# Substitutions in a minibinder against phosphocarrier protein FPr

The target is the phosphocarrier protein FPr from Erwiniaceae, or possibly one domain of it.

Target sequence: MMKITADELTLGCRAKNRNEVLRQAAFELAARGCVDIGFSKALLDRENDVSTWIGAGLAMPHINRRDAGQIIRSGFHFLQYPEGVSWDKSHVAFLVVVVAAKDGDHIAMLSGIADLLVNERKVMRLSMADSKTAFLNLLADT

Starting binder: NEKEFKKLFKKLKKAFENLEKVQESGADEETYEKALEEIKKVYKEIKKAFKKAKEKGEDVSSYMLKFKIYMLFLLDIFGIEEILKLQ

Predicted structure:
């Protein structure tokens, strides 16, 4: 079972645009020793290829396999943008889950996050949570 | 059809796990191609299940998010051109 703590969570985030979100996401992972300094650029390169906006205000930034050298150890981070951030042409992101997965961890992390998020309604509720305790309780609620 | 979707997503997860294992092992090209073909096959099965469920008026919203998350990783493996061929 994937364990989520307050250390993987940043609420009440603000950003002017998607690229600022990617820098903020890379910073959070770097601060926990998960990624190297080039990770932010790797996120941008992957995002420019094909958007990682999923639906229901959810985006899941990650990097191309060719940039895997930027990953020191596997990690993820939830960043909440209550006021939204324009992500691509017509989409707005309110919840961003950045993923850094080393070889062998990709599917376990992917499936764990998918199981935690469940559906669009839960993603919307997470986007509106006003405390780390409320957010973590929603994640635990199935 | 909740039971059917759970079974299909479990099958998809196992297909991806197999691909990861094959990649880590440095398996030959034939073994790698077989792993990719299995993923494509399961992807098509899930698409068919969605189409059938939508024709019956069933609510598939809970499975659609999970499917889209897996789609991001299919794009990483196959690229956009190959995914469009699966449409």
């Amino acid at each position: 079972m994937m364990k989520i703590t307050a250390d993987e969570l940043t609420l009440g985030c603000r950003a002017k645009n998607r690229n600022e979100v990617l820098r903020q996401a890379a910073f959070e992972l770097a601060a926990r020793g998960c990624v190297d300094i080039g990770f932010s650029k790797a996120l941008l390169d992957r995002e420019n290829d094909v958007s990682t906006w999923i639906g229901a205000g959810l985006a899941m930034p990650h990097i191309n396999r060719r940039d895997a050298g930027q990953i020191i150890r596997s990690g993820f981070h939830f960043l909440q943008y209550p006021e939204g951030v324009s992500w691509d042409k017509s989409h707005v992101a309110f919840l961003v889950v950045v993923v850094a997965a080393k070889d062998g961890d990709h599917i376990a992390m992917l499936s764990g996050i998918a199981d935690l998020l469940v559906n669009e309604r839960k993603v919307m509720r997470l986007s509106m949570a006003d405390s780390k305790t409320a957010f973590l309780n929603l994640l635990a609620d199935t | 059809n909740e039971k059917e979707f759970k079974k299909l997503f479990k099958k998809l997860k196992k297909a991806f796990e197999n691909l990861e294992k094959v990649q880590e092992s440095g398996a030959d090209e034939e073994t790698y191609e077989k792993a990719l073909e299995e993923i494509k096959k399961v992807y098509k099965e899930i698409k068919k299940a969605f189409k059938k469920a939508k024709e019956k008026g069933e609510d598939v919203s809970s499975y659609m998010l999970k499917f889209k998350i897996y789609m991001l990783f299919l794009l990483d493996i196959f690229g956009i051109e190959e995914i469009l061929k699966l449409q």

All structures and binding effects described here are a model's predictions, and none has been measured.

## The contact faces of binder helices 1 and 3

The first mutant is p.Ile69Met+p.Phe73Leu+p.Asp76Thr. In binder helix 3, Ile69 rests on target Ile54, Met60, Leu110 and Ala114, and Phe73 on target His106 and Leu110. In the following loop, Asp76 forms a salt bridge with target Arg46 and a hydrogen bond with target His62. If these substitutions are made, the binder is predicted to bind worse than the starting design, which remains the running best. Met69 trades target Leu110 for Leu117, Leu73 loses target His106, and Thr76 keeps only a hydrogen bond to target Arg46. Losing the ring or the charge could each be responsible.

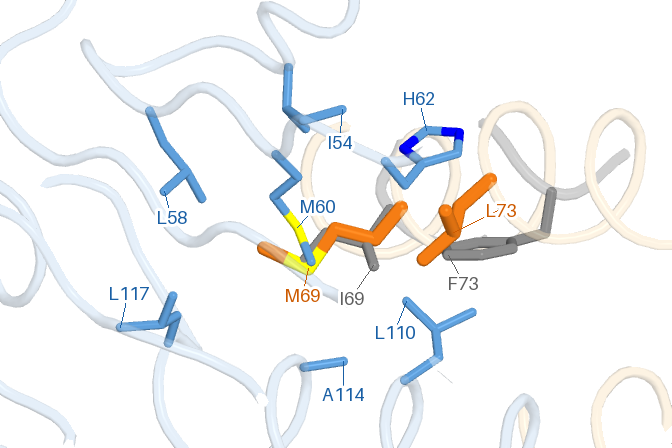
The p.Ile69Met+p.Phe73Leu substitutions near target Ile54, Met60 and Leu110, with old side chains gray, new ones orange and target residues blue. Each close-up shows one of several predicted models, with close polar atoms joined by dashes; a bond that most other predictions lack is treated as absent in the text.

In p.Glu17Arg+p.Gln23His+p.Phe73Thr, Phe73 changes along with two helix 1 residues: Glu17, which lies against target Ile107, and Gln23, which has no stable contact. The combination is likely a setback. Arg17 and His23 only graze target Ile107 and Arg65, respectively, while Thr73 retains target Leu110 alone. A small polar residue probably covers this largely nonpolar surface poorly.

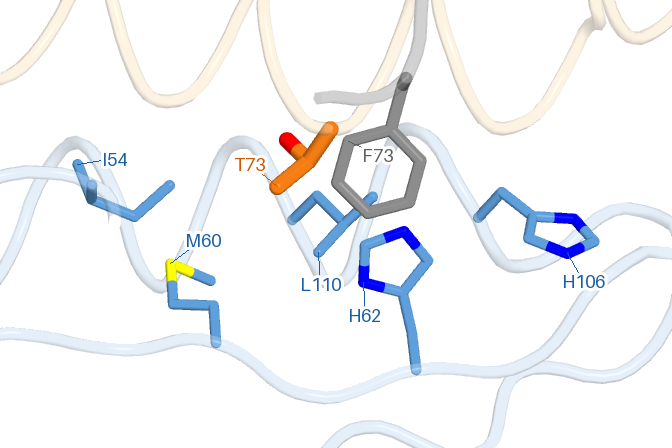
The p.Phe73Thr substitution near target Met60, His106 and Leu110.

The mutant p.Lys13Glu+p.Leu65Arg+p.Lys66Phe alters Lys13 in helix 1, which touches target Ser111, and two helix 3 residues. Leu65 meets target Leu117 and Asn119, while Lys66 touches target Ala114 and pairs with target Asp115. Carrying these substitutions, the design is probably a far weaker binder than the running best. No reliable binding mode emerges. Removing a salt bridge and putting charge on a hydrophobic contact are both plausible causes.

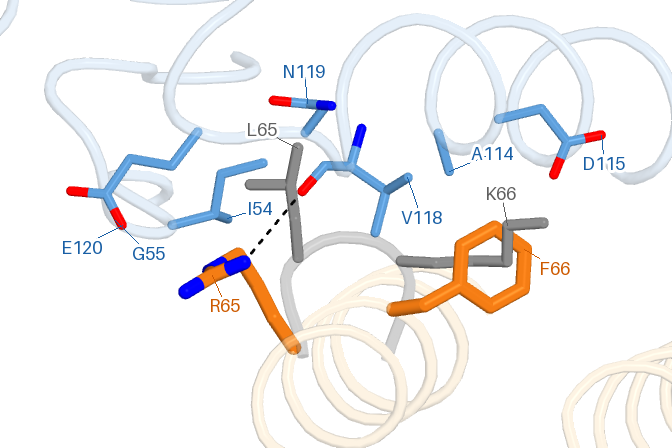
The p.Leu65Arg+p.Lys66Phe substitutions near target Ala114, Asp115 and Asn119.

The set p.Leu65Tyr+p.Lys68Leu+p.Leu72Val changes Leu65 and two helix 3 neighbors: Lys68, against target Ile54, and Leu72, against target Thr52, Ile54 and His62. It sharply reduces predicted affinity for the target. The binder cannot be placed with confidence, so the cause is unclear, though a bulky ring at position 65 may fit badly.

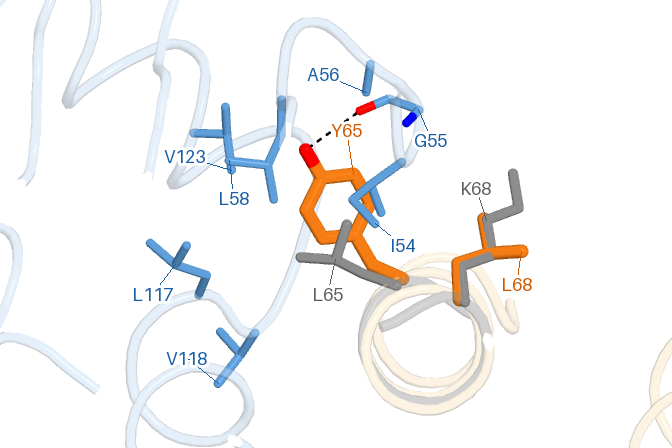
The p.Leu65Tyr+p.Lys68Leu substitutions near target Ile54, Gly55 and Leu117.

The mutant p.Glu17Met+p.Glu24Ala+p.Lys68Ile replaces Glu17 and Lys68, on target Ile107 and Ile54 respectively, and helix 1 residue Glu24, which hydrogen-bonds to the backbone of target Gly104. If you make these substitutions, predicted binding goes down. Met17 and Ile68 keep the same partners, whereas Ala24 has no lasting contact. Extra hydrophobicity at positions 17 and 68 apparently does not offset whatever is lost.

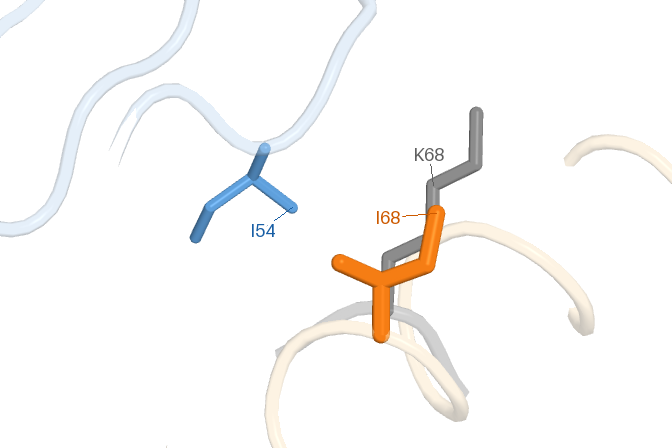
The p.Lys68Ile substitution beside target Ile54.

Next, p.Lys13Val+p.Phe16Thr+p.Ile69Val shortens Lys13 on target Ser111, helix 1 residue Phe16 on target Ile107, and Ile69 in the nonpolar patch around target Met60. This mutant is expected to associate less readily than the running best. Val13 shifts to target Ile107, which Thr16 scarcely reaches, and Val69 keeps the partners of isoleucine. Smaller side chains may simply fill the interface less completely.

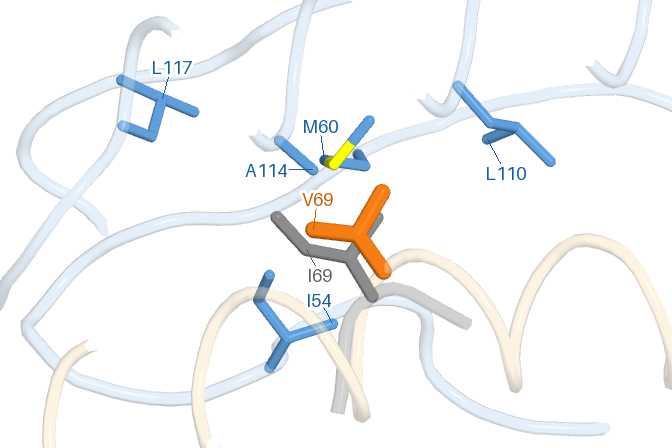
The p.Ile69Val substitution near target Ile54, Met60, Leu110 and Ala114.

## The edge of helix 1 and the middle of helix 3

The single substitution p.Glu24Val removes the carboxylate that bonds to the backbone of target Gly104. If it is made, the binder is predicted to bind better, and this mutant becomes the running best. Val24 settles against target Asp103, and binder Glu20 takes over the bond to target Gly104. Valine may help by removing negative charge near target Asp103 while supplying packing that the earlier alanine does not.

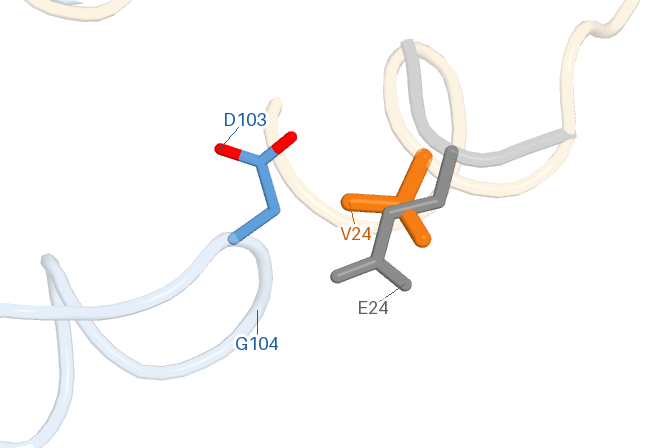
The p.Glu24Val substitution beside target Asp103 and Gly104.

In the running best, Gln23 touches target Arg65, Ile69 touches target Ile54, Met60 and Ala114, and loop residue Ile77 touches target His106. Changing all three, p.Gln23Tyr+p.Ile69Tyr+p.Ile77Asp, is likely a major setback. The model finds no dependable arrangement of the complex. Tyrosine may be too wide for the site at position 69, but its effect is not isolated.

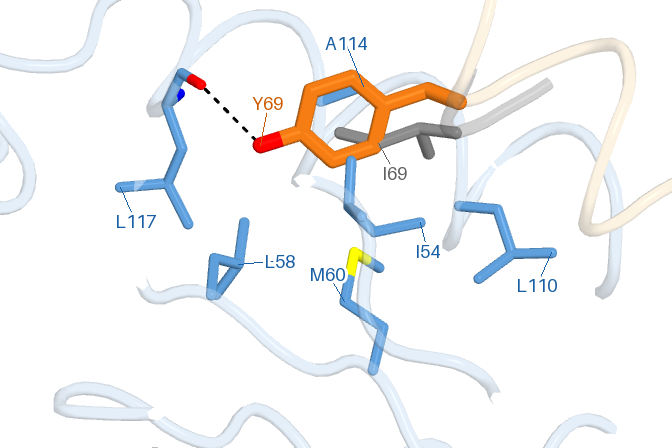
The p.Ile69Tyr substitution near target Ile54, Met60 and Ala114.

The mutant p.Gln23Asn+p.Ile69Ala+p.Asp76Glu revisits Gln23 and Ile69 and lengthens Asp76, which bonds to target Arg46 and His62 and lies near the like-charged target Asp49. Carrying these substitutions, the design is probably a much weaker binder than the running best. Asn23 and Ala69 hardly reach their former partners, and Glu76 only rests on target His62. An underfilled hydrophobic site and disrupted polar bonds may both contribute.

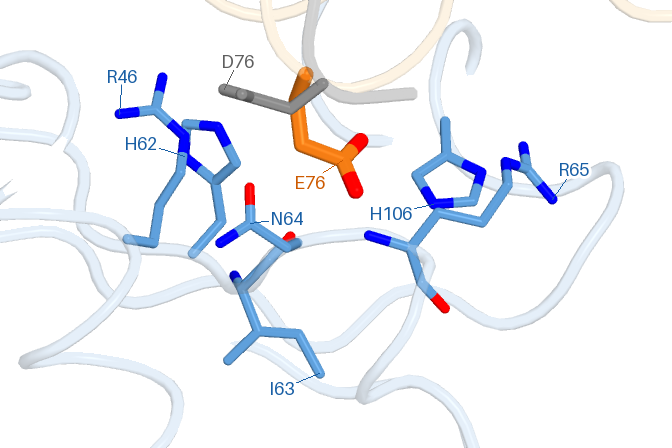
The p.Asp76Glu substitution near target Arg46, His62 and Arg65.

The p.Tyr70His substitution replaces a helix 3 ring lying on target Ser111. It reduces predicted affinity for the target. His70 hydrogen-bonds to that serine, but binder Glu20 no longer packs against target Ile107. The new bond seemingly cannot compensate for a smaller, more polar ring.

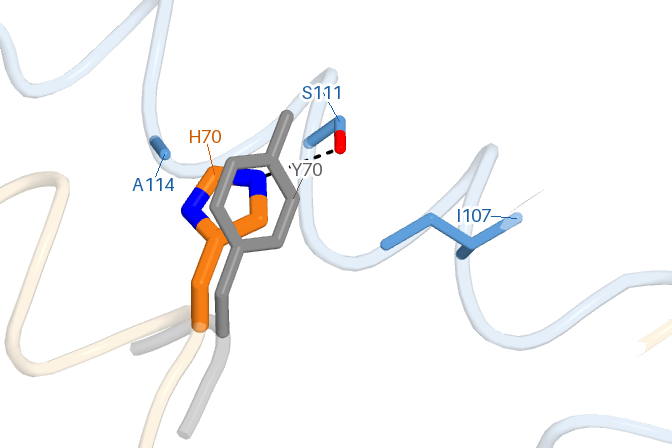
The p.Tyr70His substitution near target Ile107, Ser111 and Ala114.

## Helix 3 and the loop that follows it

The mutant p.Ser62Asp+p.Ile77Arg+p.Phe78Pro changes Ser62 in helix 3, which touches target Asn119, and loop residues Ile77, on target His106, and Phe78, which brushes target Ile107. If you make these substitutions, predicted binding goes up, and all three are carried forward. Asp62 adds a hydrogen bond to the backbone of target Glu120, Arg77 bonds to target His106 despite lying against the like-charged target Arg65, and Pro78 makes no stable contact. Binder Asp76 gives up its salt bridge for contact with target Asn64 and a bond to the backbone of target Arg65. The added hydrogen bonds and a reseated loop may explain the gain.

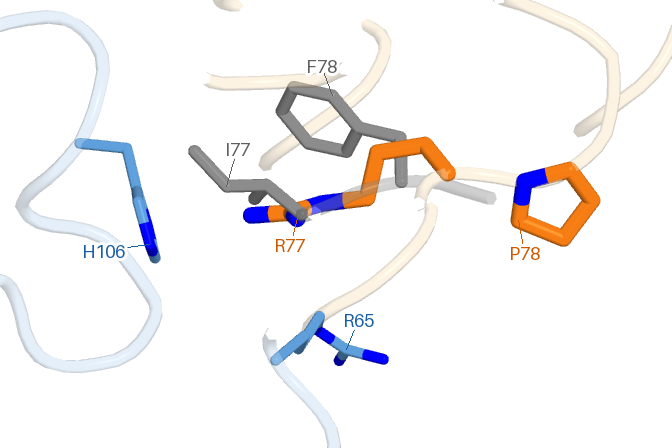
The p.Ile77Arg+p.Phe78Pro substitutions near target Arg65 and His106, with the old binder laid onto the new pose.

The set p.Lys68Leu+p.Leu75Phe+p.Asp76Ser replaces Lys68, now bonded to the backbone of target Ile54, loop residue Leu75, on target Val50, and Asp76, at target Asn64 and Arg65. The mutant is expected to associate far less readily than the running best. Leu68 and Phe75 retain packing, Ser76 moves to target Arg46, and binder Phe73 loses target Met60 and Val99. Both bonds to the target backbone disappear, which may loosen the seating of helix 3.

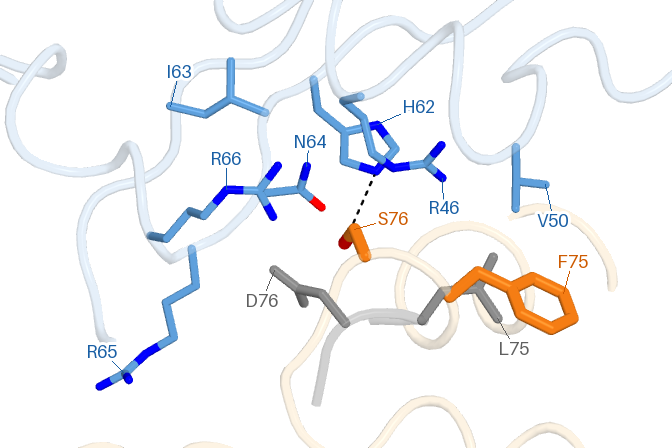
The p.Leu75Phe+p.Asp76Ser substitutions near target Arg46, Val50 and Asn64.

In p.Gln23Glu+p.Leu72Tyr+p.Leu74Tyr, the outgoing Gln23 and helix 3 residue Leu74 just skim target Arg65 and Ile107, respectively. Leu72 lies on target Ile54 and bonds through its backbone to target Arg46 and His62. If these substitutions are made, the binder is predicted to bind better, giving a new running best. Glu23 remains marginal, Tyr72 keeps target Ile54, and Tyr74 spreads over target Ile107 and Leu110. That added coverage is a plausible, though not isolated, source of the gain.

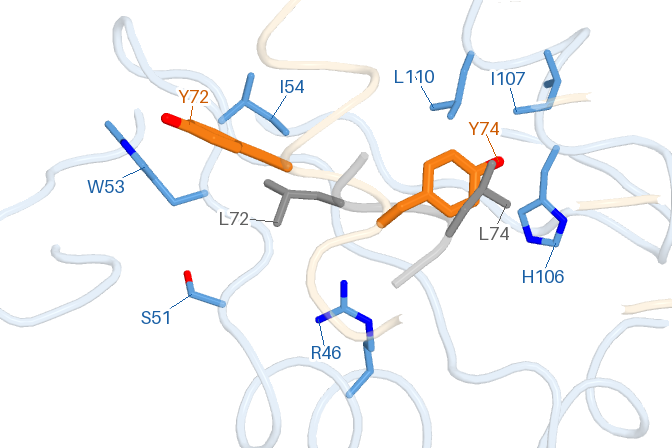
The p.Leu72Tyr+p.Leu74Tyr substitutions near target Ile54, Ile107 and Leu110.

Asp76 is now paired with target Arg46 again, close to target Asp49. Replacing it alone, p.Asp76Trp, is likely a large setback. Trp76 leans on target His62 and His106, the salt bridge vanishes, and the backbone of binder Phe73 loses its bond to target Arg46. This polar site seems to suit a compact carboxylate far better than a large ring.

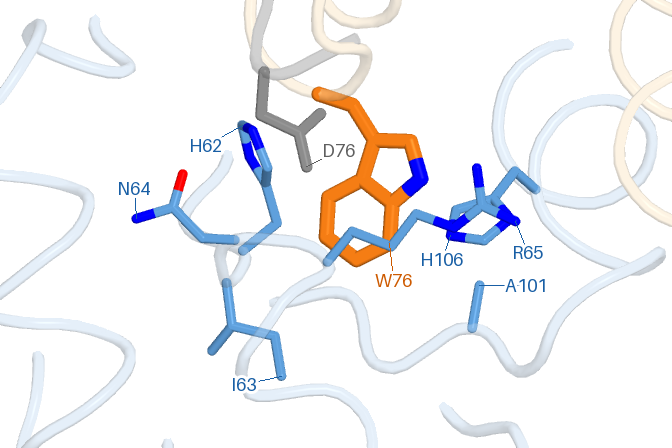
The p.Asp76Trp substitution near target His62, Asn64 and His106, with the old binder laid onto the new pose.

The mutant p.Glu30Lys+p.Ile69Met+p.Lys85His changes Ile69, now on target Leu58, Met60, Leu110 and Ala114, together with Glu30 in helix 2 and Lys85 in helix 4, neither in stable contact. Carrying these substitutions, the design is probably a stronger binder than the running best, which it replaces. Met69 reaches target Ile54, Met60, Ile113 and Ala114, and binder Glu23 forms a salt bridge with target Arg65, although binder Glu20 loses some bonds. Flexible methionine may fit the patch well here, but it also appears in the first mutant, so any benefit seems to depend on context.

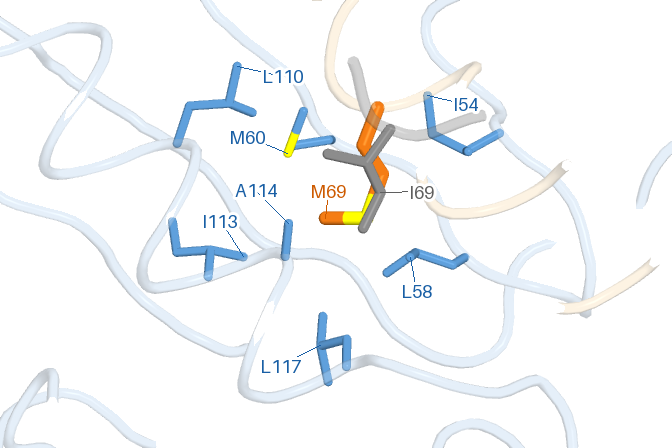
The p.Ile69Met substitution near target Ile54, Met60, Ile113 and Ala114.

The set p.Asp62Glu+p.Tyr70Trp+p.Asp76Ile alters Asp62 at target Asn119 and Glu120, Tyr70 on target Ile107, Leu110 and Ser111, and Asp76 at target Asn64 and Arg65. It greatly reduces predicted affinity for the target, and no credible complex is obtained. Losing aspartate at position 76 is a reasonable suspect, though the two enlarged side chains could also interfere.

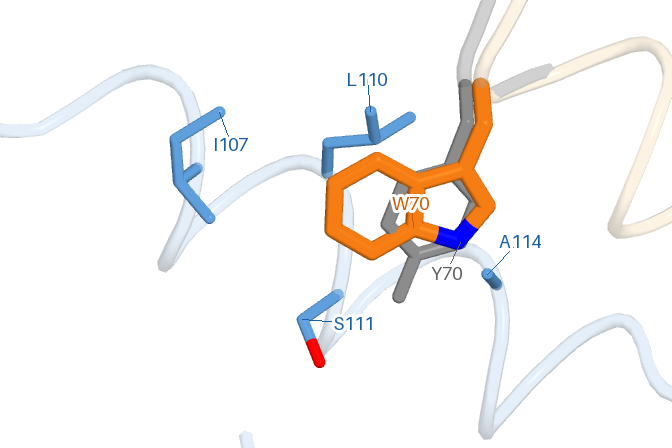
The p.Tyr70Trp substitution near target Ile107, Leu110 and Ser111.

## Aromatic side chains of helix 3

The p.Phe73Val substitution removes a ring now nestled among target Met60, His62, Val99, His106 and Leu110. If you make it, predicted binding goes down. Val73 reaches only target Leu110, as leucine and threonine do, and binder Met69 loses target Ile54 and Ile113. The pocket appears to need the reach of the ring.

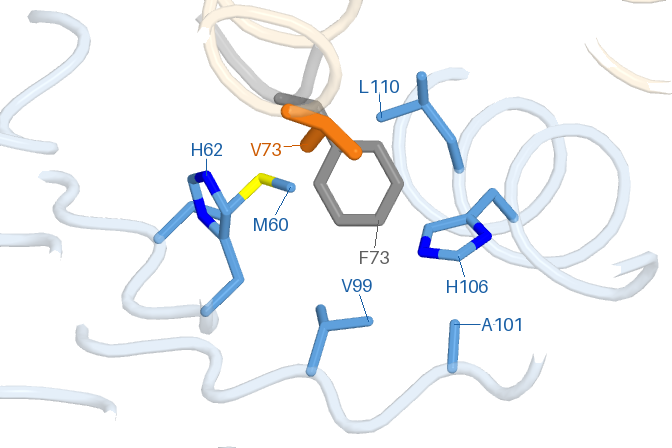
The p.Phe73Val substitution near target Met60, His62, Val99, His106 and Leu110.

The p.Tyr72Ser substitution shrinks a residue that rests on target Ile54 and bonds through its backbone to target Arg46 and His62. The mutant is expected to associate about as readily as the running best and is not carried forward. Ser72 keeps both backbone bonds and exchanges packing for a side-chain bond to target Arg46, suggesting that this ring is dispensable.

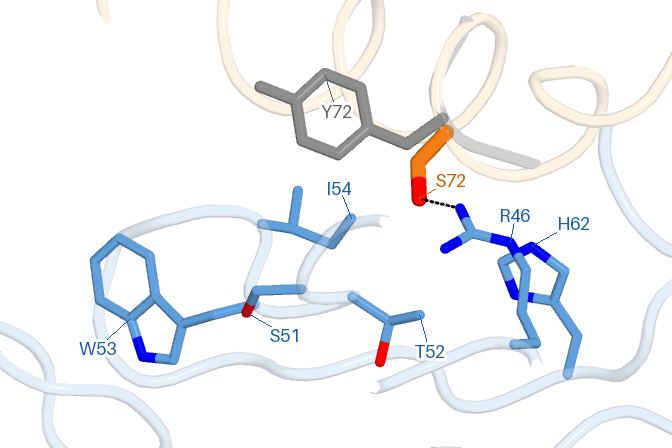
The p.Tyr72Ser substitution near target Arg46, Ile54 and His62.

The p.Tyr63Asn substitution changes a residue with no persistent target contact. If it is made, the binder is predicted to bind about equally well, and the running best stands. Asn63 also stays clear of the target, which probably explains the indifference.

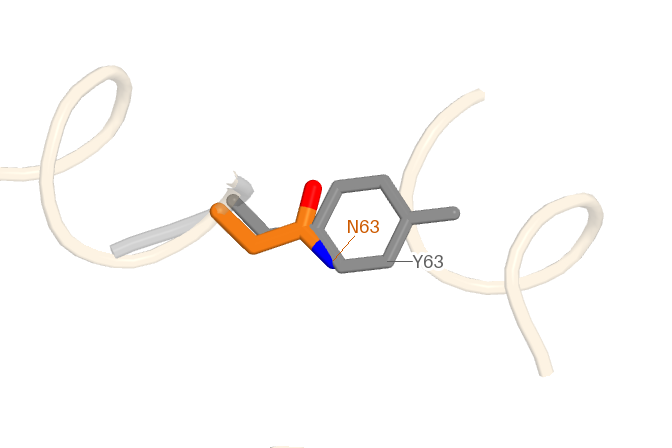
The p.Tyr63Asn substitution, with no target residue close enough to be drawn.

## The interface as a whole

The best design overall is p.Gln23Glu+p.Glu24Val+p.Glu30Lys+p.Ser62Asp+p.Ile69Met+p.Leu72Tyr+p.Leu74Tyr+p.Ile77Arg+p.Phe78Pro+p.Lys85His. It is predicted to bind far better than the starting binder, through a confidently modelled interface.

Final binder: NEKEFKKLFKKLKKAFENLEKVEVSGADEKTYEKALEEIKKVYKEIKKAFKKAKEKGEDVSDYMLKFKMYMYFYLDRPGIEEILHLQ

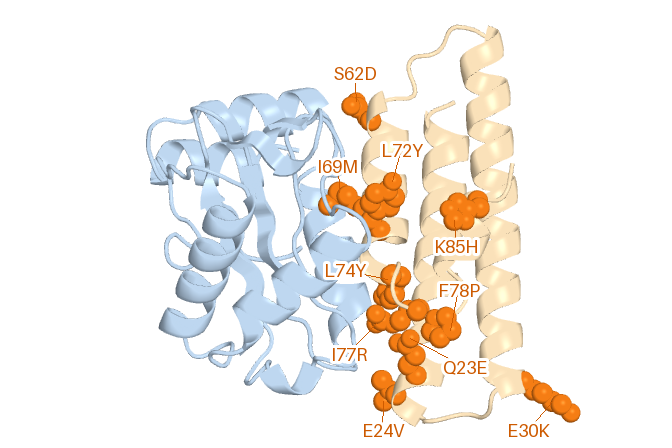
The final complex, with the target pale blue, the binder pale orange and side chains that differ from the start as orange spheres.

The predictions favor a well-filled hydrophobic center supplied by binder helix 3. Position 73 prefers phenylalanine in the pocket around target Met60, Val99 and Leu110, and position 70 prefers tyrosine to histidine. Evidence from combined substitutions supports methionine or isoleucine at position 69, leucine at 65, and Phe16 and Tyr74 over target Ile107.

Around this center, the predictions favor aspartate at binder position 76, facing target Arg46, Asn64 and Arg65, and valine over glutamate at position 24, beside target Asp103. The best design also pairs Lys66 with target Asp115 and Glu23 with target Arg65, and bonds Glu20 and Asp62 to the target backbone, although these contributions are not isolated. Binder position 63 tolerates asparagine, and position 72 tolerates serine with its backbone bonds intact. The changes to avoid, by these predictions, are shrinking the central side chains, replacing Asp76, and probably swapping Lys68 for a hydrophobic residue.